Target, the Ysc84 actin-binding domain-containing protein from Campylobacterota (possibly one domain of it): MKTNFLKTLLLLTLFLGTALHADFINQPKEIIDANANAAIQQFYKDVKGGEAFLSKVKGYLVFPSVVKAGFVVGGKYGEGVLRVDGKSVGYYSIAAGSVGFQLGAQKASYIIAFVTQDALDKFMKSNGWEAGVDGAITVAKWGAGTDISTISYQNPIYAFVFGEKGLMYNLNLEGTKFTKLNR

Starting nanobody: EVQLVESGGGVVQPGGSLRLSCAASGFILRFYLTYWYRQAAGIERELIAAIDNDGNTHYVDSVKGRFTISRDNSENTMYLQMNSLRAEDTGLYYCARFEVPPSDDHFGFDLIWGQGTLVTVSS

Predicted complex (target, then binder):
């Protein structure tokens, strides 16, 4: 099979994704919650002070699996949960445009922590919240070994992006859209 | 209002160069996946290049090595540098922006289009 034919076939298949029913779309809330719990445990393992930090913030989103879907006209997509006082209070999607020809989806876990109550309240009241437009998200840049529970956080919203090799840095979340799901 | 306005099209000889501009208004260009498409007479629009918010780029094989997508964030403008132009590069060139429509229950994408700028490569 020629490389161009394979690219064309994969693009058509992914672009018609609703016909193929990907497992990362329209997940039941019980599945989102279970996967979020696993991602949180991985965060505690990878990030010193992570558990203490999440107990101090006003709330946090967990997107356990954000994947690239589609090639050429591609996107990142994931489904997640907002946790406040340890309880699931809402379910959300995360989406952004992304360039990538991948025969396997790159995936990562995202935790978006609301340090201030005002930021959490504005997020929860929004009808579609967009990073850089409705508020800034600061991507965590502290190295391995830093106890993040001891940091003096100057910004209202922080993101931790992590994969199989731990925290990921030098990421840009501007233009990322968060949409409340009916779950 | 979100708008994309292309400019820089014209007539050029084979082997020549041309730089297209896509001026964005109503949004911050660098936040979004944006594209160049072209449309030759009688053919559907085809993607030729894309750049995302991280600066990752993609080119179709027919323009790879000849065309370069870039942007100037201070001017909120995307560019397409086209070198070694060929007759088959003749067409109407559009810029476009990726859009996530407001949908609470499914994954979907759309495009916001500019008006186009004409490039003619002829002797």
């Amino acid at each position: 099979m020629k490389t161009n034919f394979l690219k064309t076939l994969l693009l058509l298949t992914l672009f018609l994704g609703t016909a193929l029913h990907a497992d990362f779309i329209n997940q039941p809330k019980e599945i989102i919650d279970a996967n979020a719990n696993a991602a949180i445990q991985q965060f505690y393992k990878d990030v010193k002070g992570g558990e203490a930090f999440l107990s101090k913030v006003k709330g946090y989103l967990v997107f356990p699996s954000v994947v690239k879907a589609g090639f050429v006209v591609g996107g990142k997509y994931g489904e997640g949960v907002l946790r406040v006082d340890g309880k699931s209070v809402g379910y959300y999607s995360i989406a952004a445009g992304s360039v990538g020809f991948q025969l396997g989806a790159q995936k990562a876990s995202y935790i978006i922590a609301f340090v201030t109550q005002d930021a959490l309240d504005k997020f929860m009241k929004s009808n579609g919240w967009e990073a850089g437009v409705d508020g800034a998200i600061t991507v965590a840049k502290w190295g391995a070994g830093t106890d993040i529970s001891t940091i003096s956080y100057q910004n209202p919203i922080y993101a931790f992006v992590f994969g199989e090799k731990g925290l990921m840095y030098n990421l840009n979340l501007e233009g990322t859209k968060f949409t409340k799901l009916n779950r | 209002e979100v708008q994309l306005v292309e400019s820089g099209g014209g007539v050029v000889q084979p082997g020549g160069s041309l730089r297209l501009s896509c001026a964005a208004s109503g949004f911050i260009l660098r936040f979004y996946l944006t594209y160049w498409y072209r449309q030759a007479a009688g053919i559907e629009r085809e993607l030729i290049a894309a750049i995302d918010n991280d600066g990752n780029t993609h080119y179709v094989d027919s323009v790879k090595g000849r065309f370069t997508i870039s942007r100037d964030n201070s001017e909120n403008t995307m560019y397409l540098q086209m070198n070694s132009l060929r007759a088959e590069d003749t067409g109407l060139y559009y810029c476009a922006r990726f859009e996530v429509p407001p949908s609470d229950d499914h994954f979907g994408f759309d495009l916001i289009w500019g008006q186009g700028t004409l490039v003619t490569v002829s002797s």

The site lay across the target's strands and loops, with small or nonpolar residues at V72–G75 and A95–V99 and polar ones at E130, N172, E174 and N182. The binder set CDR1 against G97, E130 and E174, CDR2 against V99 and N172, and CDR3 against I25, Y77 and A95.

Numbering is sequential along each chain and follows no antibody scheme, and all mutations were in the binder. Structures and outcomes alike were computed, with no experiments behind them.

## Mutant 1: L33D, H58A, E99N

The L33D, H58A and E99N mutations were predicted to compromise affinity severely relative to the starting design. L33 had rested on target G97 and S98, and H58 on target V72 and F101, while E99 had no steady partner. No reliable complex emerged, possibly because a charge at 33 suited a packed position poorly.

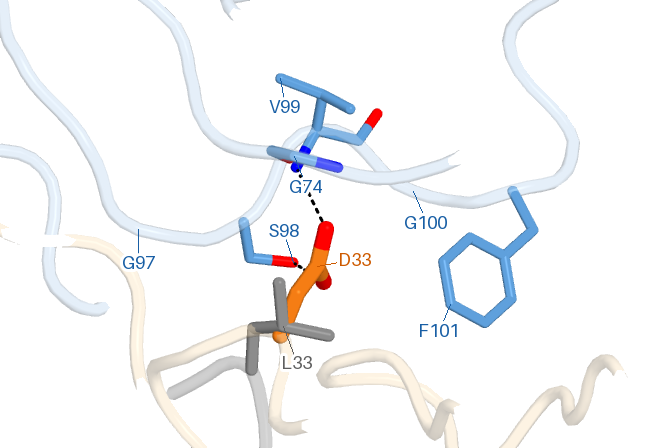
L33D near target G97 and S98, with the old side chain gray, the new one orange and target residues blue. Each close-up shows one of several predicted models, with close polar atoms joined by dashes; the text follows the consensus of the predictions, so the two can differ.

## Mutant 2: R30N, F31R, H106P

The predicted binding change for R30N, F31R and H106P was a large decrease. The mutant could not be placed with confidence. Losing R30's salt bridge to target E174 and F31's packing against target G132, V133 and E174 could explain this, though proline at the noncontacting position 106 may also have distorted CDR3.

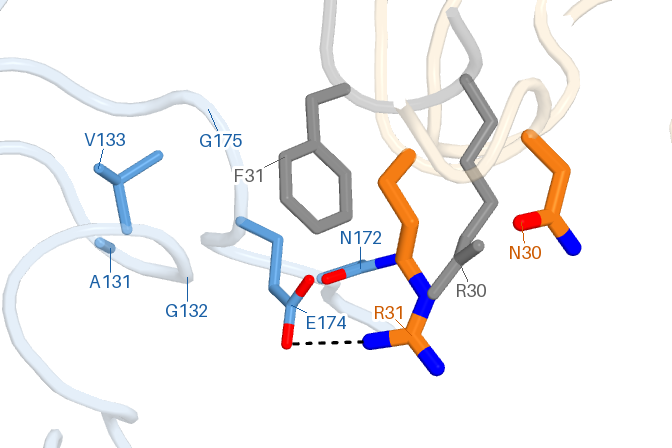
F31R and R30N beside target G132, V133 and E174.

## Mutant 3: Y32N, L33D, D105S

Checked in silico, Y32N, L33D and D105S looked like a major downgrade. Y32 had packed against and hydrogen-bonded to target E130, whereas D105 only grazed the target. The new binding mode was unresolved, but shrinking Y32 and charging position 33 seemed the likelier causes.

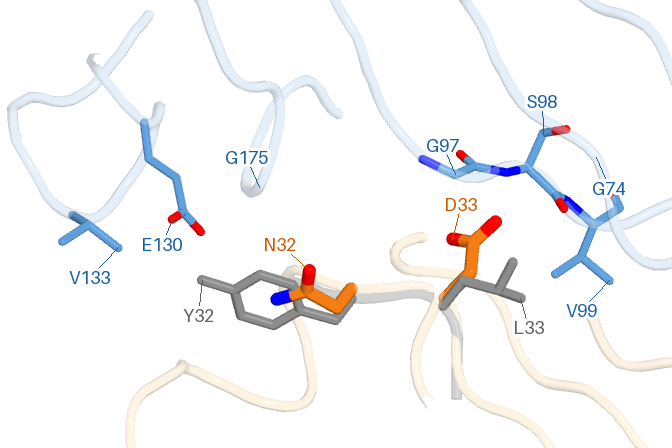
L33D and Y32N with target G97, S98 and E130.

## Mutant 4: F31P, Y32F

With F31P and Y32F, the complex was expected to form far less readily. Proline removed an aromatic ring and constrained the CDR1 backbone, while phenylalanine lacked tyrosine's hydroxyl for bonding to target E130. Either could explain why no dependable pose appeared.

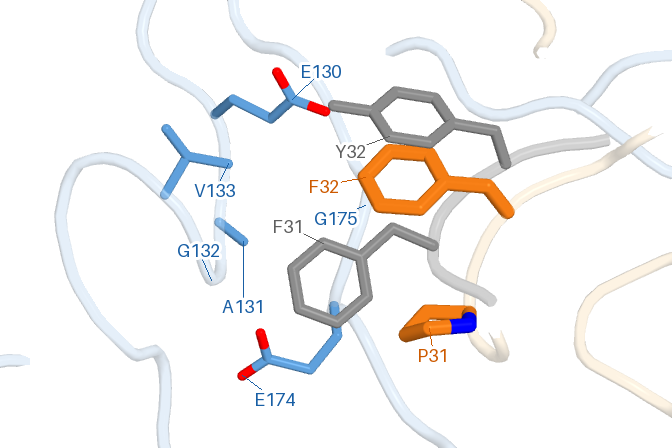
F31P and Y32F near target E130, G132 and V133.

## Mutant 5: A50T, N56S, V100L

The A50T, N56S and V100L mutations sharply reduced predicted affinity. A50 and N56 had only brushed target V99, and V100 had sat against target A95 and K177. Leucine may have fitted there less well than beta-branched valine, but with no trustworthy pose, the contacts did not explain so large a loss.

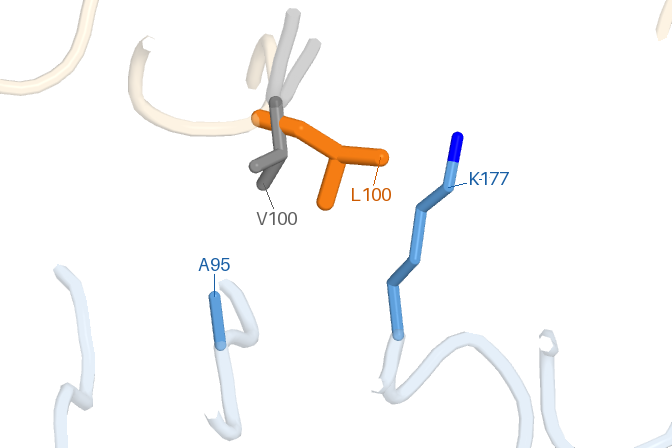
V100L beside target A95 and K177.

## Mutant 6: L33N, D52Q, N53L

For L33N, D52Q and N53L, the computed change in binding was a steep drop. D52 had hydrogen-bonded to the target backbone at V99, and N53 at N172 and E174. Leucine's side chain could make no such bonds, glutamine had a different reach, and position 33 turned polar. Any of these might have left the binder without a well-defined pose.

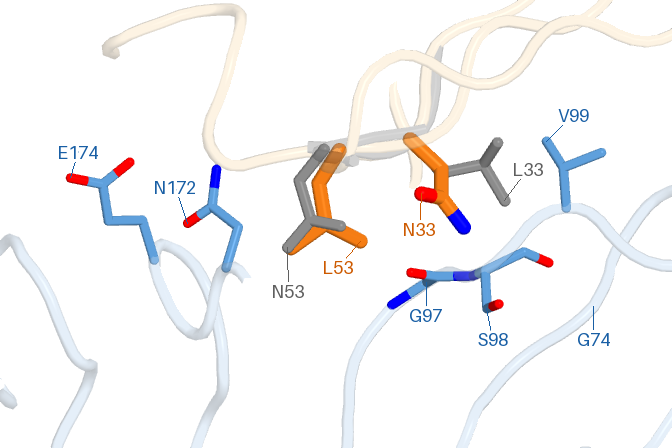
N53L and L33N laid onto the earlier design's pose, near target G97, N172 and E174.

## Mutant 7: D54G, D104L

In silico, D54G with D104L looked like a wash, and the starting design remained the current lead. G54 gave up a hydrogen bond to the backbone of target N172, and L104 traded one with target N182 for packing on L181. The pose shifted, costing Y32 its packing on target E130 and F107 its packing on target Y77. The new nonpolar contact may have offset these losses.

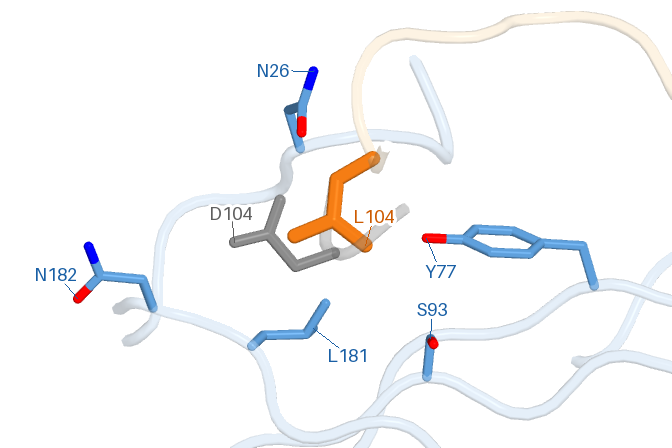
D104L near target L181 and N182, with the old binder laid onto the new pose.

## Mutant 8: Y32A, D54R

After Y32A and D54R, the complex was predicted to form much less readily. Alanine removed the ring and hydroxyl that had met target E130, and arginine put a long cation where a short side chain had bonded to target N172. No credible pose was available to separate these effects.

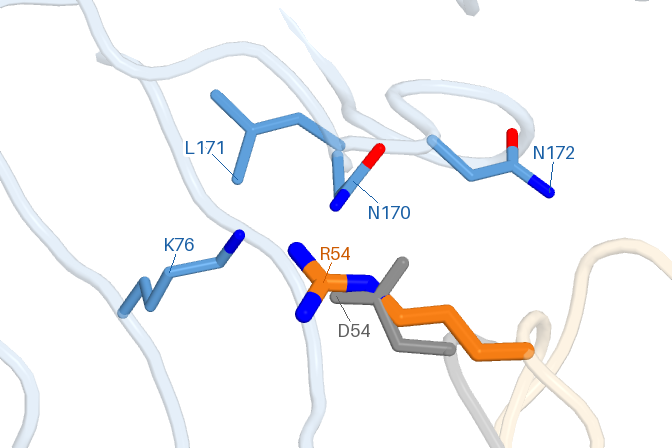
D54R near target K76 and N172.

## Mutant 9: F31A, D104T

The F31A and D104T mutations badly compromised modelled affinity, leaving the binder's placement uncertain. Since mutant 7 had tolerated losing D104's bond to target N182, removing F31's ring from target G132, V133 and E174 was the more probable cause.

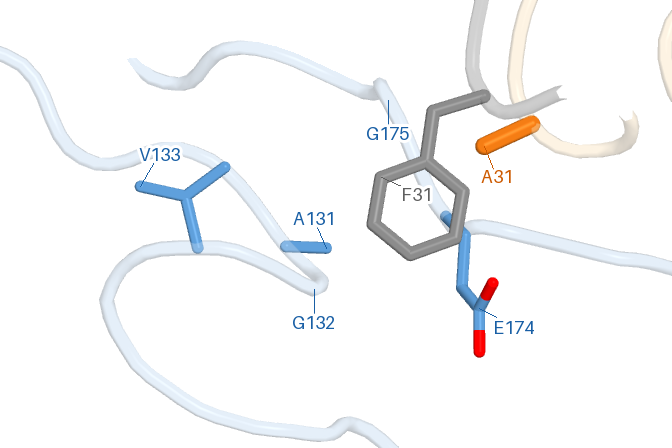
F31A beside target G132, V133 and E174.

## Mutant 10: D54N, P102Y

The predicted binding change for D54N and P102Y was an increase, making this mutant the current lead. In a shifted pose, N54 kept the hydrogen bond to the backbone of target N172 and also packed against that residue. Y102 lay against target G128 and K177, where proline had only skimmed K177. Either added contact could have helped.

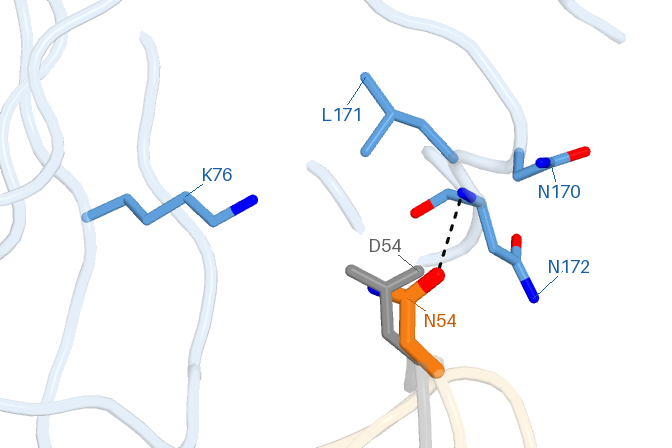
D54N near target L171 and N172.

## Mutant 11: F31N, D105T

Checked computationally, F31N with D105T looked like a severe downgrade from the current lead. The pose moved, and N31 held on to target E174 but lost G132 and V133, suggesting that a small amide could not cover the ring's footprint. T105 lost only faint contacts with target N26 and N182.

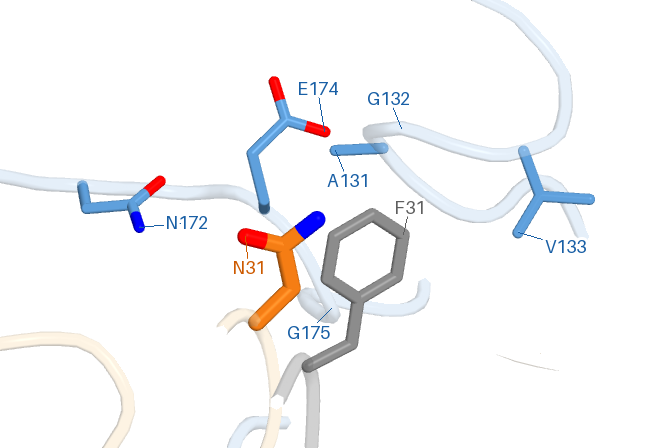
F31N with target G132, V133 and E174.

## Mutant 12: N56Y, Y102V

With N56Y and Y102V, the complex was expected to form more readily, and both entered the current lead. Y56 packed against target V99 as N56 had, perhaps covering it better with its ring. As the pose shifted, V102 made only glancing contact with target K177 and T179, and A50 lost its packing on target V73, so the contacts did not fully explain the gain.

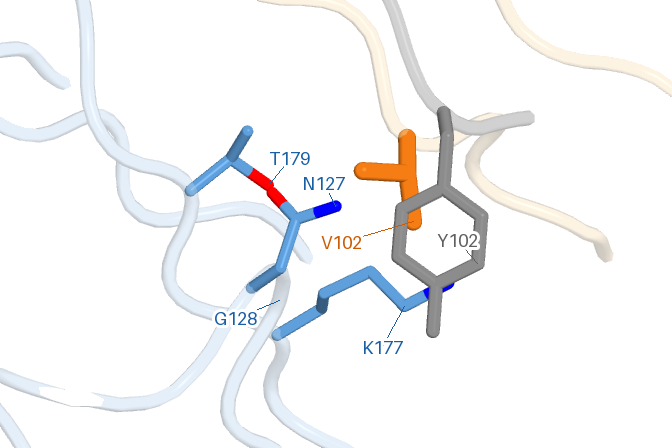
Y102V near target G128, K177 and T179.

## Mutant 13: F98L, V100I, F107V

The F98L, V100I and F107V mutations boosted predicted affinity and were carried forward. L98 only grazed target G74, G75 and G97, a region where F98 had packed. I100 kept target A95 and exchanged K177 for A96, while V107 kept target I25 and Y77 but lost A69.

Elsewhere, D104's backbone gained a hydrogen bond to target R183, and D105 settled against target N26. Trimming the aromatic side chains may have let CDR3 seat better, though no single mutation could be credited.

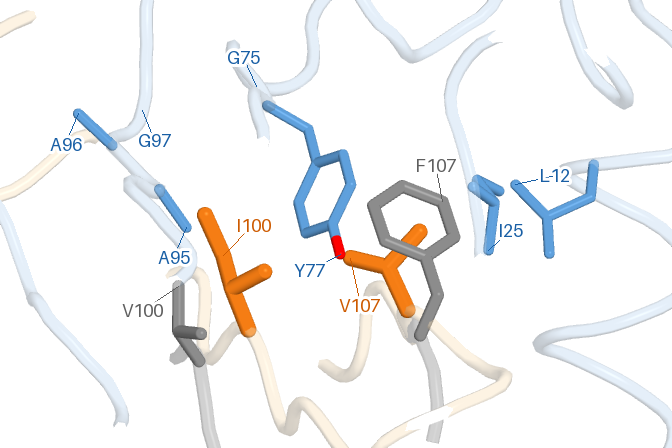
F107V and V100I with target I25, Y77, A95 and A96.

## Mutant 14: I51F, N53S, L98N

For I51F, N53S and L98N, the modelled binding change was a large decrease, with no convincing pose. Serine may have been too short to reproduce N53's side-chain bonds to target N172 and E174. I51 and L98 had made only light contact, but added bulk and polarity, respectively, could have disturbed their loops.

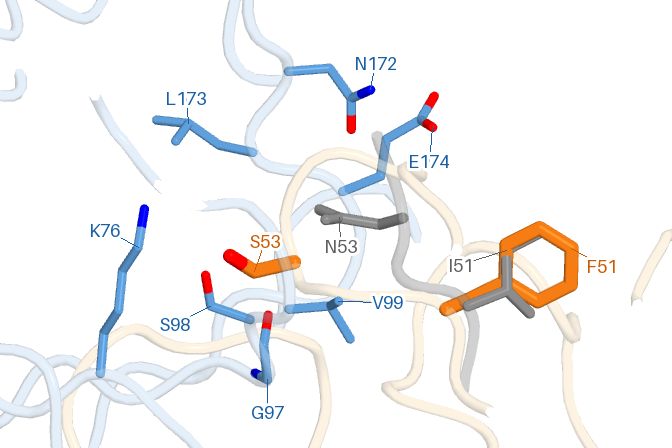
N53S and I51F laid onto the earlier design's pose, near target V99, N172 and E174.

## Mutant 15: F31N, F109S

In silico, F31N with F109S looked like a heavy downgrade. F31 had covered target G132, V133, E174 and G175, and F109 had leaned on target A69. Making both small and polar probably removed too much nonpolar packing, and no reliable complex was found.

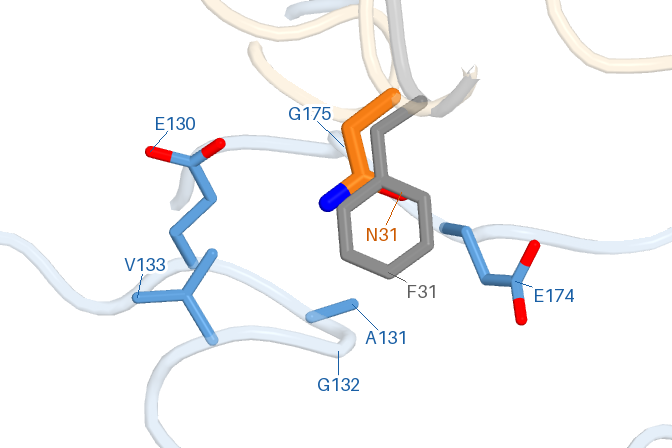
F31N laid onto the earlier design's pose, beside target G132, V133 and G175.

## Mutant 16: F31S, I51P

Given F31S and I51P, the complex was predicted to form far less readily, and its geometry was uncertain. Serine presumably left F31's patch around target V133 uncovered, while proline may have distorted the backbone next to the hydrogen-bonding D52 and N53.

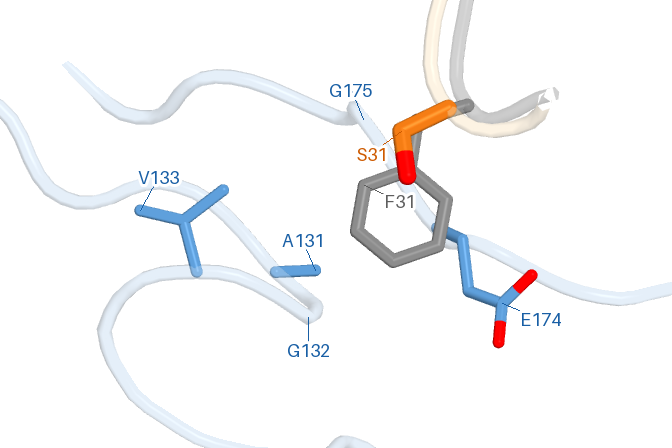
F31S laid onto the earlier design's pose, near target V133 and E174.

## Mutant 17: D52N, E99D, D105T

The D52N, E99D and D105T mutations lowered predicted affinity and were not kept. In a shifted pose, N52 still lay against target V99 but lost the bond to its backbone and the packing on S98. D99 still had no steady partner and T105 still met target N26, which pointed to position 52, where carboxylate may have been the better hydrogen-bond acceptor.

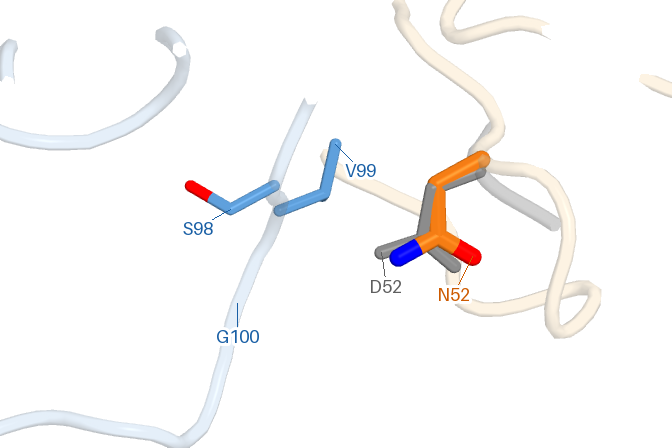
D52N beside target S98, V99 and G100.

## The final design

The best design overall was mutant 13: EVQLVESGGGVVQPGGSLRLSCAASGFILRFYLTYWYRQAAGIERELIAAIDNNGYTHYVDSVKGRFTISRDNSENTMYLQMNSLRAEDTGLYYCARLEIPVSDDHVGFDLIWGQGTLVTVSS

It carried D54N, N56Y, F98L, V100I, P102V and F107V. It was predicted to bind far better than the start, although confidence in its modelled interface was only moderate.

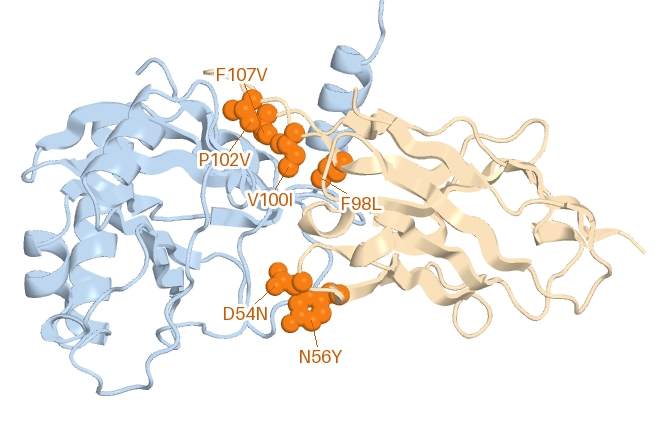
The whole final complex, with the target pale blue, the binder pale orange and side chains that differ from the start as orange spheres.

## What the target wanted

In CDR1, the predictions favored an aromatic F31 over target G132 and V133, Y32 bonded to target E130, and a nonpolar L33 against target G97 and S98, with R30 paired to target E174. Every mutant that altered these fared far worse, though none changed one residue alone.

In CDR2, they favored short hydrogen-bonding side chains: D52 for the backbone of target V99, and N53 and N54 for target N172. Beside them, the aromatic Y56 covered target V99, while Y35, A50 and H58 gathered around target V73.

CDR3 allowed more change. The favored combination had aliphatic residues at 98, 100, 102 and 107, with beta-branched I100 on target A95 and A96 and V107 on target I25 and Y77. It retained F109 on target A69 and D104 bonded to target N182 and R183.

The predictions argued against combinations that put small, polar, charged or proline residues at 31, replaced Y32, made 33 polar, or disturbed the hydrogen bonds of D52 and N53.